Q: The target is the bacterial cell filamentation protein Fic: MLWALNHVAVANISAFGGRFRQEPIYVGDHKPPHFREVADWMDRFISTVQENWYIWTPTELAAYGLWRLNWIHPFVEGNGRTARATCYYLLCVRSGALLPGRKILPERIREDRMGYEHSLRAADEAWENGHLDFTEMEDYLAALVQAQLDDDGLPFLGADSSYPIE

The starting minibinder is: SISLEEAKELVEHYNLIMRVKNQILQSFVPNAEDGMTQEDADEIMRYIKRNLQAVVKPILEDAIEQARADGLDDDADEIEELLAEVMQ

Modelled complex:
């Protein structure tokens, strides 16, 4: 039931980016999937999020969303904002609450580009070596989530990797 | 078909999605790099709402029909109220 609603909600975040690209592209040193594979990779992305919804923590789910959407680079434009939006959406909804704080995570990611780009590169390198490992992105996001909560004076209480970050 | 309690959870989840997506879009409006007018944000929100309603509406309608068939008219009335809330 909630799975079907989450499926549509994840797909609707991609509407920020518009149409899928129809040309090959490089993103720095990264070569995303061929444009004919984009639809298949987006379907796999949605399936992976659904399969791991209750297995991964809110931060793990958000980190996967942020990294994988950047890795696929599915749209003509707006890939960055779509990936950041999806990240925050996954974090909040999997946590079961709108997280407090006026300067929210997507804005904080935009302002800390070095940590962001390093975390993306680390996950890309793991993937090239045959491993799904976005641990550096998880750590990067956890710090920024704590910074968001600190603006409202709320401590980051997410010690349990199986449950929502609060 | 879902129960009244499951319908309440569905609508609570729908409301959370709507609030989170709106918060994200409003954070993009003042930002030149992410560049979005308030009109763009409002249009995207209407699109998101319409698509989420398309999922929620038939689920709640089936639940209403099933509750009435089971003689649970009070439950069906509450689910109708939830449906009206979503369809606003």
């Amino acid at each position: 039931m909630l799975w079907a609603l989450n499926h549509v909600a994840v797909a609707n975040i991609s509407a920020f980016g518009g149409r899928f690209r129809q040309e090959p592209i490089y993103v720095g040193d990264h070569k995303p999937p061929h444009f004919r594979e984009v639809a298949d990779w987006m379907d796999r992305f949605i399936s992976t999020v659904q399969e791991n919804w209750y297995i991964w923590t809110p931060t793990e789910l958000a980190a996967y969303g942020l990294w994988r959407l950047n890795w696929i680079h599915p749209f003509v434009e707006g890939n960055g904002r779509t990936a950041r939006a999806t990240c925050y959406y996954l974090l909040c909804v999997r946590s079961g609450a709108l997280l407090p704080g006026r300067k929210i995570l997507p804005e904080r990611i935009r302002e800390d580009r070095m940590g962001y780009e390093h975390s993306l590169r680390a996950a890309d390198e793991a993937w090239e070596n045959g491993h799904l490992d976005f641990t550096e992105m998880e750590d990067y996001l956890a710090a920024l989530v704590q910074a968001q909560l600190d603006d409202d004076g709320l401590p980051f209480l997410g010690a349990d990797s199986s449950y929502p970050i609060e | 078909s879902i129960s009244l309690e499951e319908a309440k959870e569905l609508v609570e989840h729908y409301n959370l999605i709507m609030r989170v997506k709106n918060q994200i879009l409003q954070s993009f409006v003042p930002n030149a790099e992410d560049g979005m007018t308030q009109e763009d944000a409002d249009e995207i929100m209407r699109y998101i709402k319409r698509n989420l309603q398309a999922v929620v509406k038939p689920i709640l309608e089936d639940a209403i029909e099933q509750a009435r068939a089971d003689g649970l008219d009070d439950d069906a009335d509450e689910i109708e109220e939830l449906l009206a809330e979503v369809m606003q």

A: All the structures and binding outcomes here are computed predictions, not measurements.

Q: The first trial changes the binder's Ile17 to Leu, Lys21 to Glu, Gln23 to Arg and Phe28 to Tyr, all in its first helix. Is this variant a stronger binder?

A: Yes, it is predicted to be stronger, and becomes the reference. Arg23 keeps the packing against target Leu98 and Ile104 and adds a hydrogen bond to the backbone of target Arg102. Tyr28 gains target Phe16 and hydrogen-bonds to the backbone of target Arg81 and Ala85. Leu17 and Glu21 touch less than their predecessors. No single substitution can take the credit.

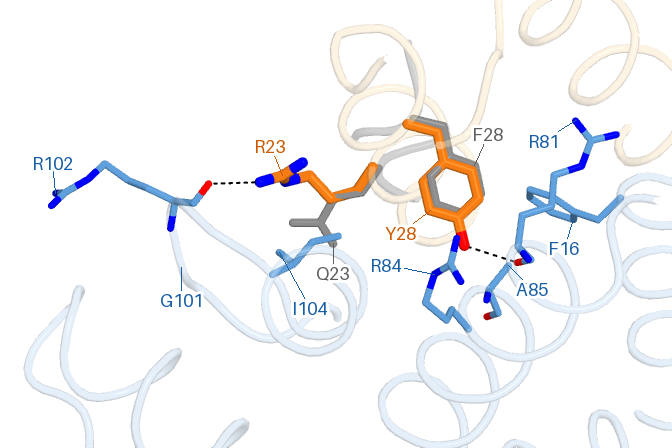
Binder Phe28 to Tyr and Gln23 to Arg near target Phe16, Arg81, Ala85 and Arg102, with old side chains gray, new ones orange and target residues blue. Throughout, dashed lines are the polar contacts of just the one model drawn; the description keeps to bonds found in a majority of the models.

Q: How is the thermodynamic favourability of binding affected by Met36 to Asp, in the loop between the first two helices, with Tyr47 to Ser in the second helix?

A: It goes down in the prediction. Asp36 forms a salt bridge with target Arg81, but binder Asp34 loses its bridge to target Arg84. Ser47 only grazes target Ala15, which the tyrosine ring covered. The new charge pair apparently cannot offset the losses.

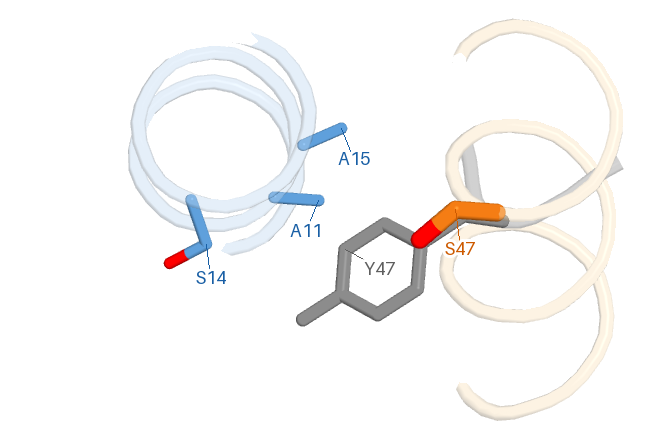
Binder Tyr47 to Ser beside target Ala11, Ser14 and Ala15.

Q: Tighter or looser binding after Leu16 to Asn, Leu17 to Phe, Asn31 to Asp and Leu52 to Met?

A: Much looser, as modelled. Polar Asn16 largely gives up the leucine's packing against target Gly96, Ala97 and Leu98. Phe17 trades target Val93 for Ala9, and Asp31 loses steady contact with target Arg110, although Met52 gains target Leu5. Lost hydrophobic cover may be part of the cost.

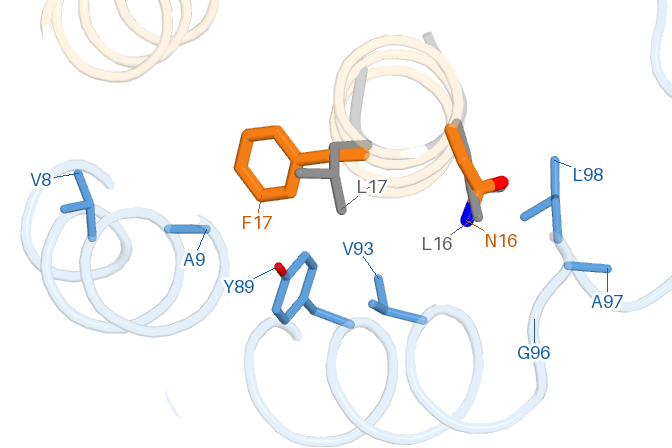
Binder Leu17 to Phe and Leu16 to Asn near target Ala9, Tyr89, Val93 and Leu98.

Q: Does returning Tyr28 to Phe make a stronger binder?

A: Yes, the prediction is stronger, and this becomes the reference. The ring loses its hydrogen bonds to the target backbone, still packs against target Phe16, Arg81 and Ala85, and adds Pro106. Burying a hydroxyl means stripping away its water, and those bonds may not have repaid that cost.

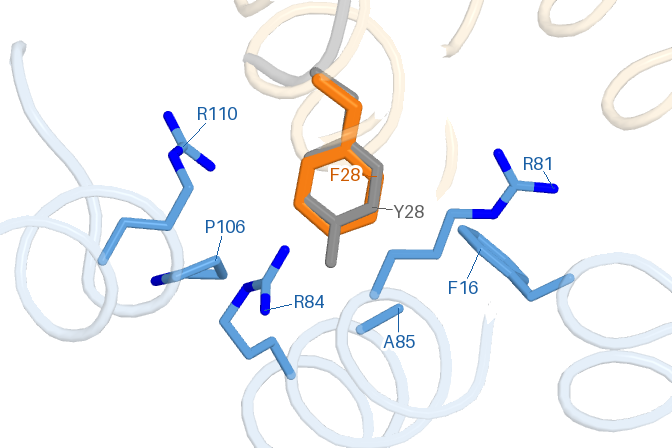
Binder Tyr28 to Phe among target Phe16, Arg81, Ala85 and Pro106.

Q: What does Leu17 to Ile do to the favourability of binding?

A: It is essentially unaffected in the model, so the reference keeps leucine. Both isomers contact target Leu5, Tyr89 and Val93. Isoleucine adds target Ala9, but binder Phe28 loses target Pro106. Either aliphatic shape seems to suit this patch.

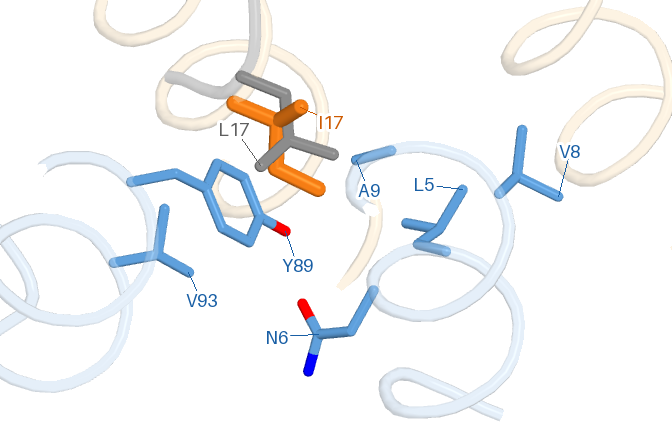
Binder Leu17 to Ile near target Leu5, Ala9, Tyr89 and Val93.

Q: Tighter or looser after Glu21 to Asp and Val55 to Ile?

A: Looser, by prediction. The shorter Asp21 leaves target Tyr89 for Phe16 and a hydrogen bond to Asn12. In the second helix, Ile55 meets target His7 and Val8, where valine only brushed Ala4. Binder Leu10 and Phe28 lose some packing, so the new contacts may come at the expense of the overall fit.

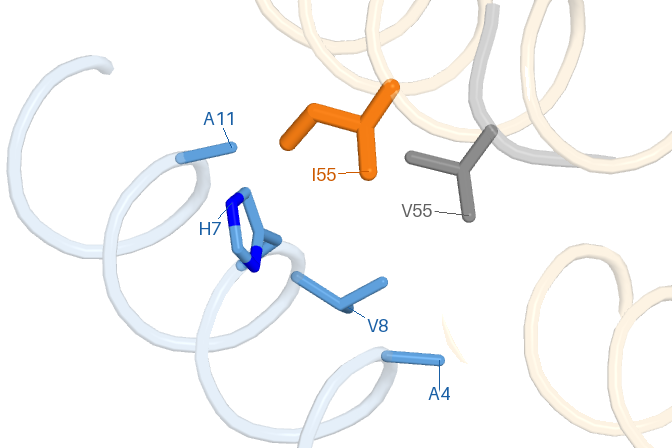
Binder Val55 to Ile beside target Ala4, His7, Val8 and Ala11.

Q: Is a variant with Leu16 to Ile, Met36 to Phe, Tyr47 to Trp and Asn51 to Ala a stronger binder?

A: No, it is predicted to be far weaker, with no reliable bound arrangement. In the reference, Leu16, Met36 and Tyr47 rest against target Leu98, Arg81 and Ala15, respectively. Larger rings or altered branching could disturb that fit, but there are no trustworthy new contacts to judge by.

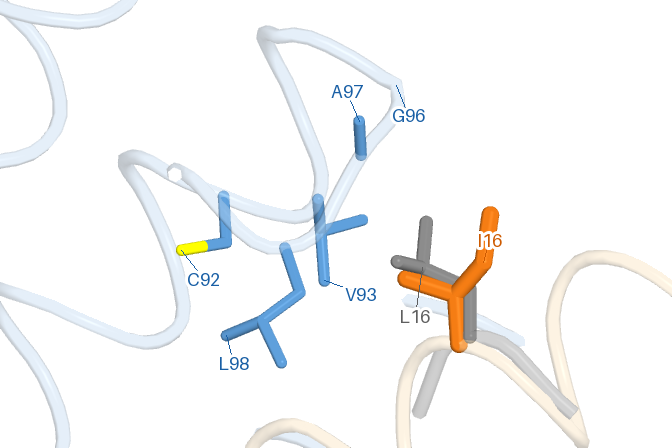
Binder Leu16 to Ile near target Gly96, Ala97 and Leu98.

Q: How does favourability respond to Arg23 to Gln with Asn31 to Asp?

A: It falls sharply in the prediction. Gln23 still packs against target Leu98 and Ile104, but loses arginine's hydrogen bonds to the backbone of target Gly101 and Arg102. Asp31 gains a salt bridge with target Arg110. Arginine's reach to that backbone may matter, though this trial cannot separate the substitutions.

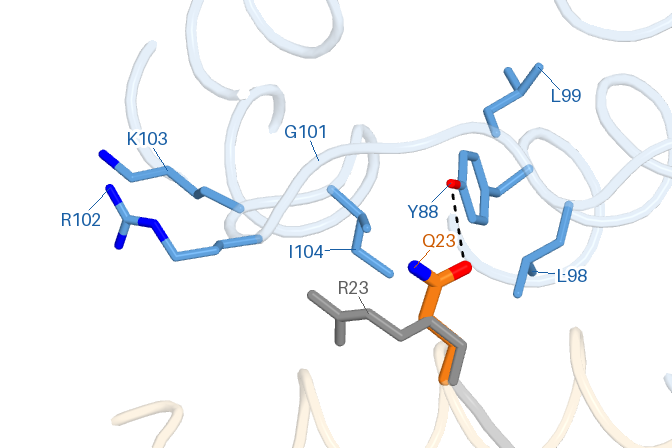
Binder Arg23 to Gln near target Leu98, Gly101, Arg102 and Ile104.

Q: Is binding tighter or looser with Arg19 to Lys and Glu33 to Trp?

A: The model says looser. Lys19 sits more fully against target Leu98 than arginine did. In the binder loop, Trp33 lies against target Pro106, Glu107 and Arg110 but forfeits the salt bridge with Arg113. This arginine-rich area may prefer an acid to a large ring.

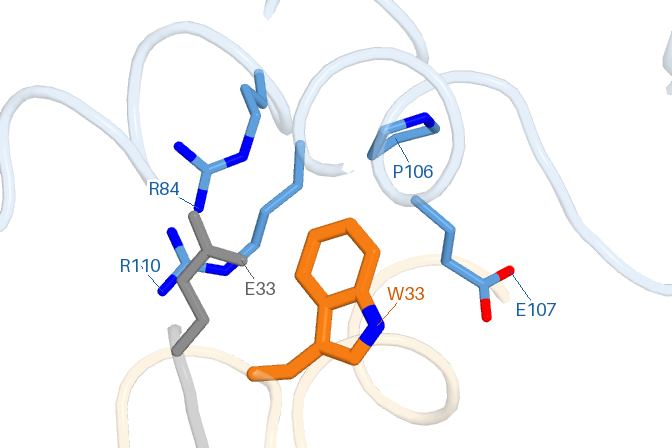
Binder Glu33 to Trp near target Pro106, Glu107 and Arg110, with the old binder laid onto the new pose.

Q: Do Arg19 to Tyr, Val20 to Ile, Glu21 to Lys and Met36 to Phe give a stronger binder?

A: No, a much weaker one is expected. Locally, contacts grow: Tyr19 packs against target Leu98, Ile20 adds target Val93, and Lys21 hydrogen-bonds to target Asn12 and the backbone of Ala9. Phe36 retains target Arg81. However, binder Arg23 loses target Ile104 and its bond to the backbone of Arg102, suggesting that added bulk may displace existing interactions.

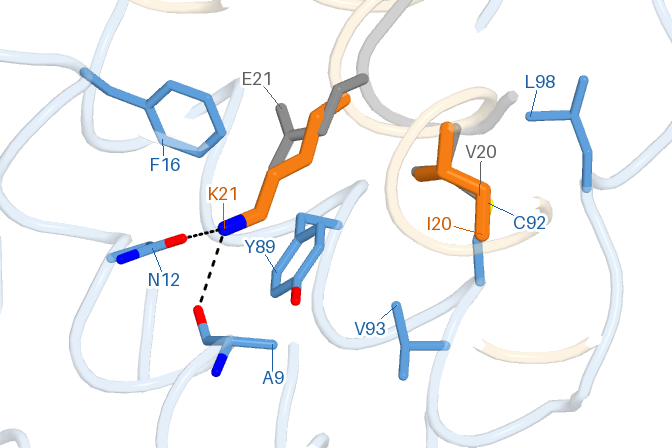
Binder Val20 to Ile and Glu21 to Lys near target Ala9, Asn12, Tyr89 and Val93.

Q: What happens to favourability with Leu10 to Phe, Ser27 to Arg, Ile44 to Phe and Asn51 to Leu?

A: It drops steeply in the model, which finds no dependable placement for the binder. Previously, Leu10 touched target Met1, Ser27 touched target Ile104 and Glu107, and Ile44 touched target Ala15 and Phe16. All three grow, so crowding is plausible, but the cause is unresolved.

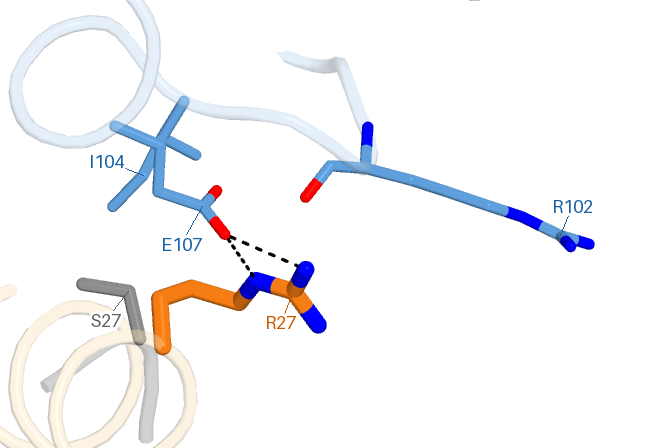
Binder Ser27 to Arg near target Arg102, Ile104 and Glu107.

Q: Tighter or looser after Leu17 to Ile together with Asp34 to Glu?

A: Tighter, as predicted, and both enter the reference. Ile17 again adds target Ala9. Like the aspartate, Glu34 forms salt bridges with target Arg84 and Arg110, and its backbone hydrogen-bonds to target Arg81. Since Ile17 alone made little difference, Glu34 probably helps, by itself or in combination. Its extra length may ease the geometry, but its unchanged partners do not explain the gain.

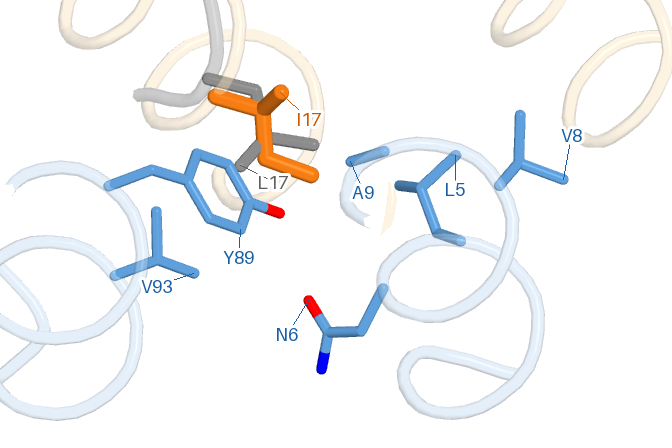
Binder Leu17 to Ile beside target Leu5, Ala9, Tyr89 and Val93.

Q: Is the variant with Ile17 to Trp and Val20 to Phe a stronger binder?

A: No, it is predicted to be far weaker, and no convincing complex emerges. Ile17 and Val20 sit about a helical turn apart, both against target Tyr89 and Val93. There is probably too little room for both large rings.

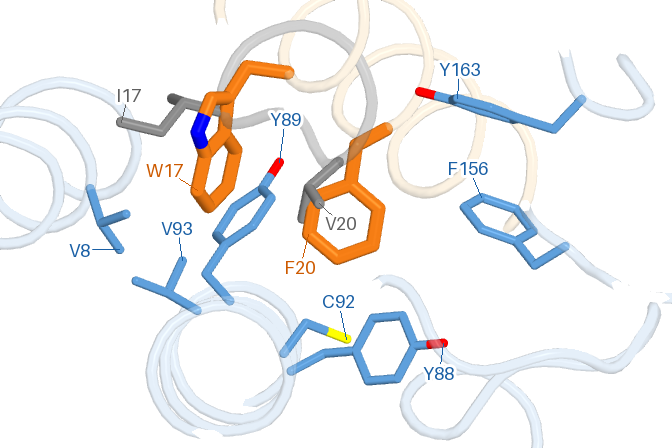
Binder Val20 to Phe and Ile17 to Trp near target Tyr89, Cys92 and Val93.

Q: How is favourability affected by Gly35 to Thr?

A: The computed favourability goes down. The backbone of Gly35 hydrogen-bonds to target Arg81, whereas Thr35 scarcely meets it. Glycine allows backbone angles that branched threonine resists, and the binder loop may need them to make this bond.

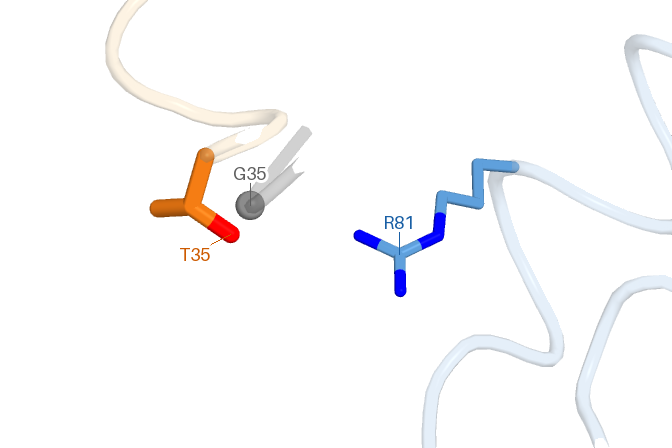
Binder Gly35 to Thr beside target Arg81.

Q: Tighter or looser with Ser27 to Arg alone?

A: Neither, really, in the prediction, so serine stays. Arg27 keeps the packing against target Ile104 and Glu107 and adds a salt bridge to the latter, while binder Arg23 loses target Ile104. These changes may cancel. This substitution alone also seems unlikely to explain the earlier large drop that included it.

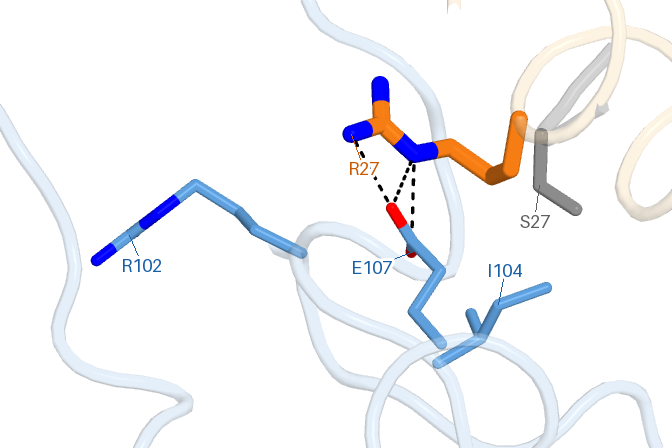
Binder Ser27 to Arg beside target Arg102, Ile104 and Glu107.

Q: Does Asn31 to Arg make a stronger binder?

A: No, a weaker one is predicted. Asn31, in the binder loop, only skims target Arg110. Arg31 forms a salt bridge with target Glu107 but brings its positive charge close to Arg110, and repulsion may outweigh the attraction.

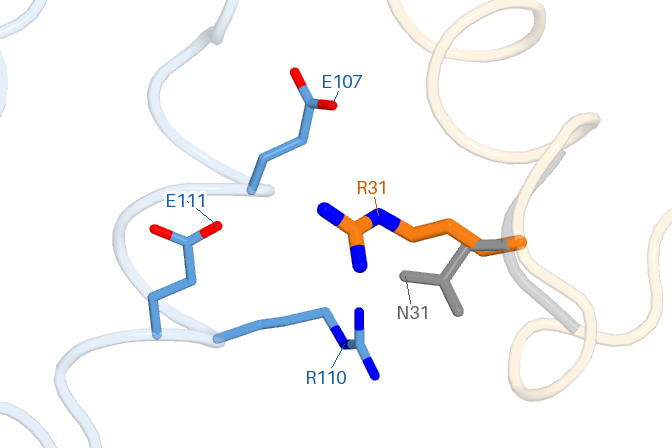
Binder Asn31 to Arg near target Glu107, Arg110 and Glu111.

Q: How does Asn31 to Asp alone affect favourability?

A: It goes down in the model. Asp31 forms a salt bridge with target Arg110, but binder Phe28 loses target Pro106 and binder Tyr47 loses target Ala15. With both charges faring worse, repulsion cannot be the whole story, and engaging Arg110 from here may disturb the fit. The drop is smaller than when Arg23 to Gln accompanied it on an earlier reference, which suggests Arg23 is valuable.

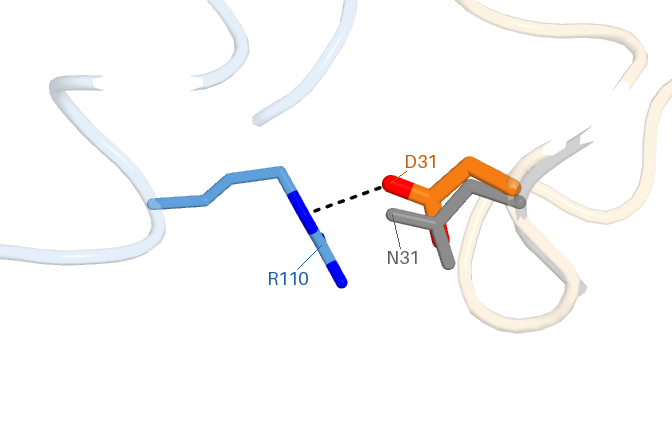
Binder Asn31 to Asp beside target Arg110.

Q: Tighter or looser after Tyr14 to Lys and Asn31 to Gln?

A: Looser, according to the prediction. Lys14, like the tyrosine, hardly reaches target Leu5. Gln31 hydrogen-bonds to target Arg110, while binder Ile44 loses target Phe16 and binder Leu52 loses target Leu5. Closer contact with Arg110 again brings no benefit, although Lys14 could share the blame.

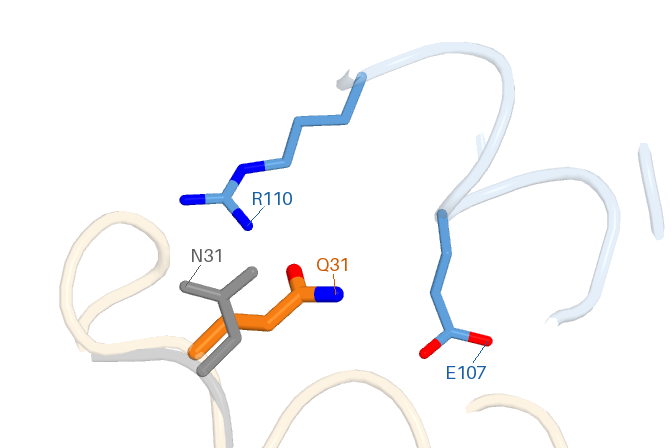
Binder Asn31 to Gln near target Glu107 and Arg110.

Q: Which design is best overall?

A: It is the reference formed by Leu17 to Ile with Asp34 to Glu. It is predicted to bind far better than the start, with a confidently modelled interface. The net substitutions are Lys21 to Glu, Gln23 to Arg and Asp34 to Glu.

Its sequence is: SISLEEAKELVEHYNLIMRVENRILQSFVPNAEEGMTQEDADEIMRYIKRNLQAVVKPILEDAIEQARADGLDDDADEIEELLAEVMQ

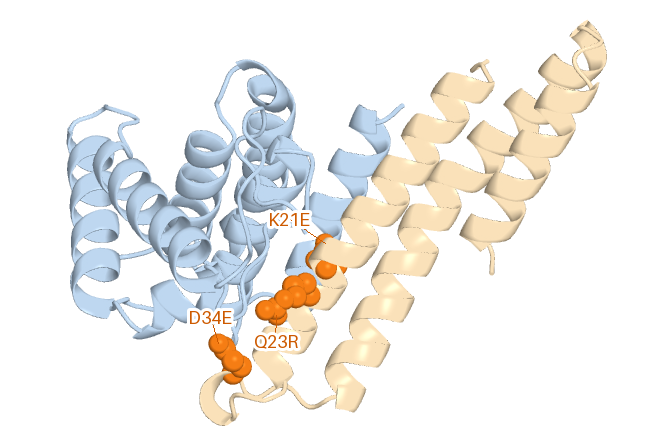
The whole final complex, with the target pale blue, the binder pale orange and side chains that differ from the start as orange spheres.

Q: What does this target want from a binder?

A: The predictions favor a hydrophobic first-helix face with modest aliphatic side chains: Leu16, Ile or Leu at 17, Val20 and Ile24, covering the target surface around Tyr89, Val93 and Leu98. Binder position 28 prefers Phe to Tyr, and Arg23 reaches the backbone of target Gly101 and Arg102. Glu21 is retained but never tested alone. On the second helix, Tyr47, Leu52 and Val55 cover target Ala15, Val8 and Leu5, while Asn51 hydrogen-bonds to target Asn12.

In the binder loop, they favor acidic Glu33 and Glu34 facing the target's arginines, Gly35 for its backbone bond to target Arg81, and Asn at 31. They disfavor large rings at 17 and 20 together, several bulky substitutions at once, a charge at 31, and new polar contacts that come at the expense of existing packing.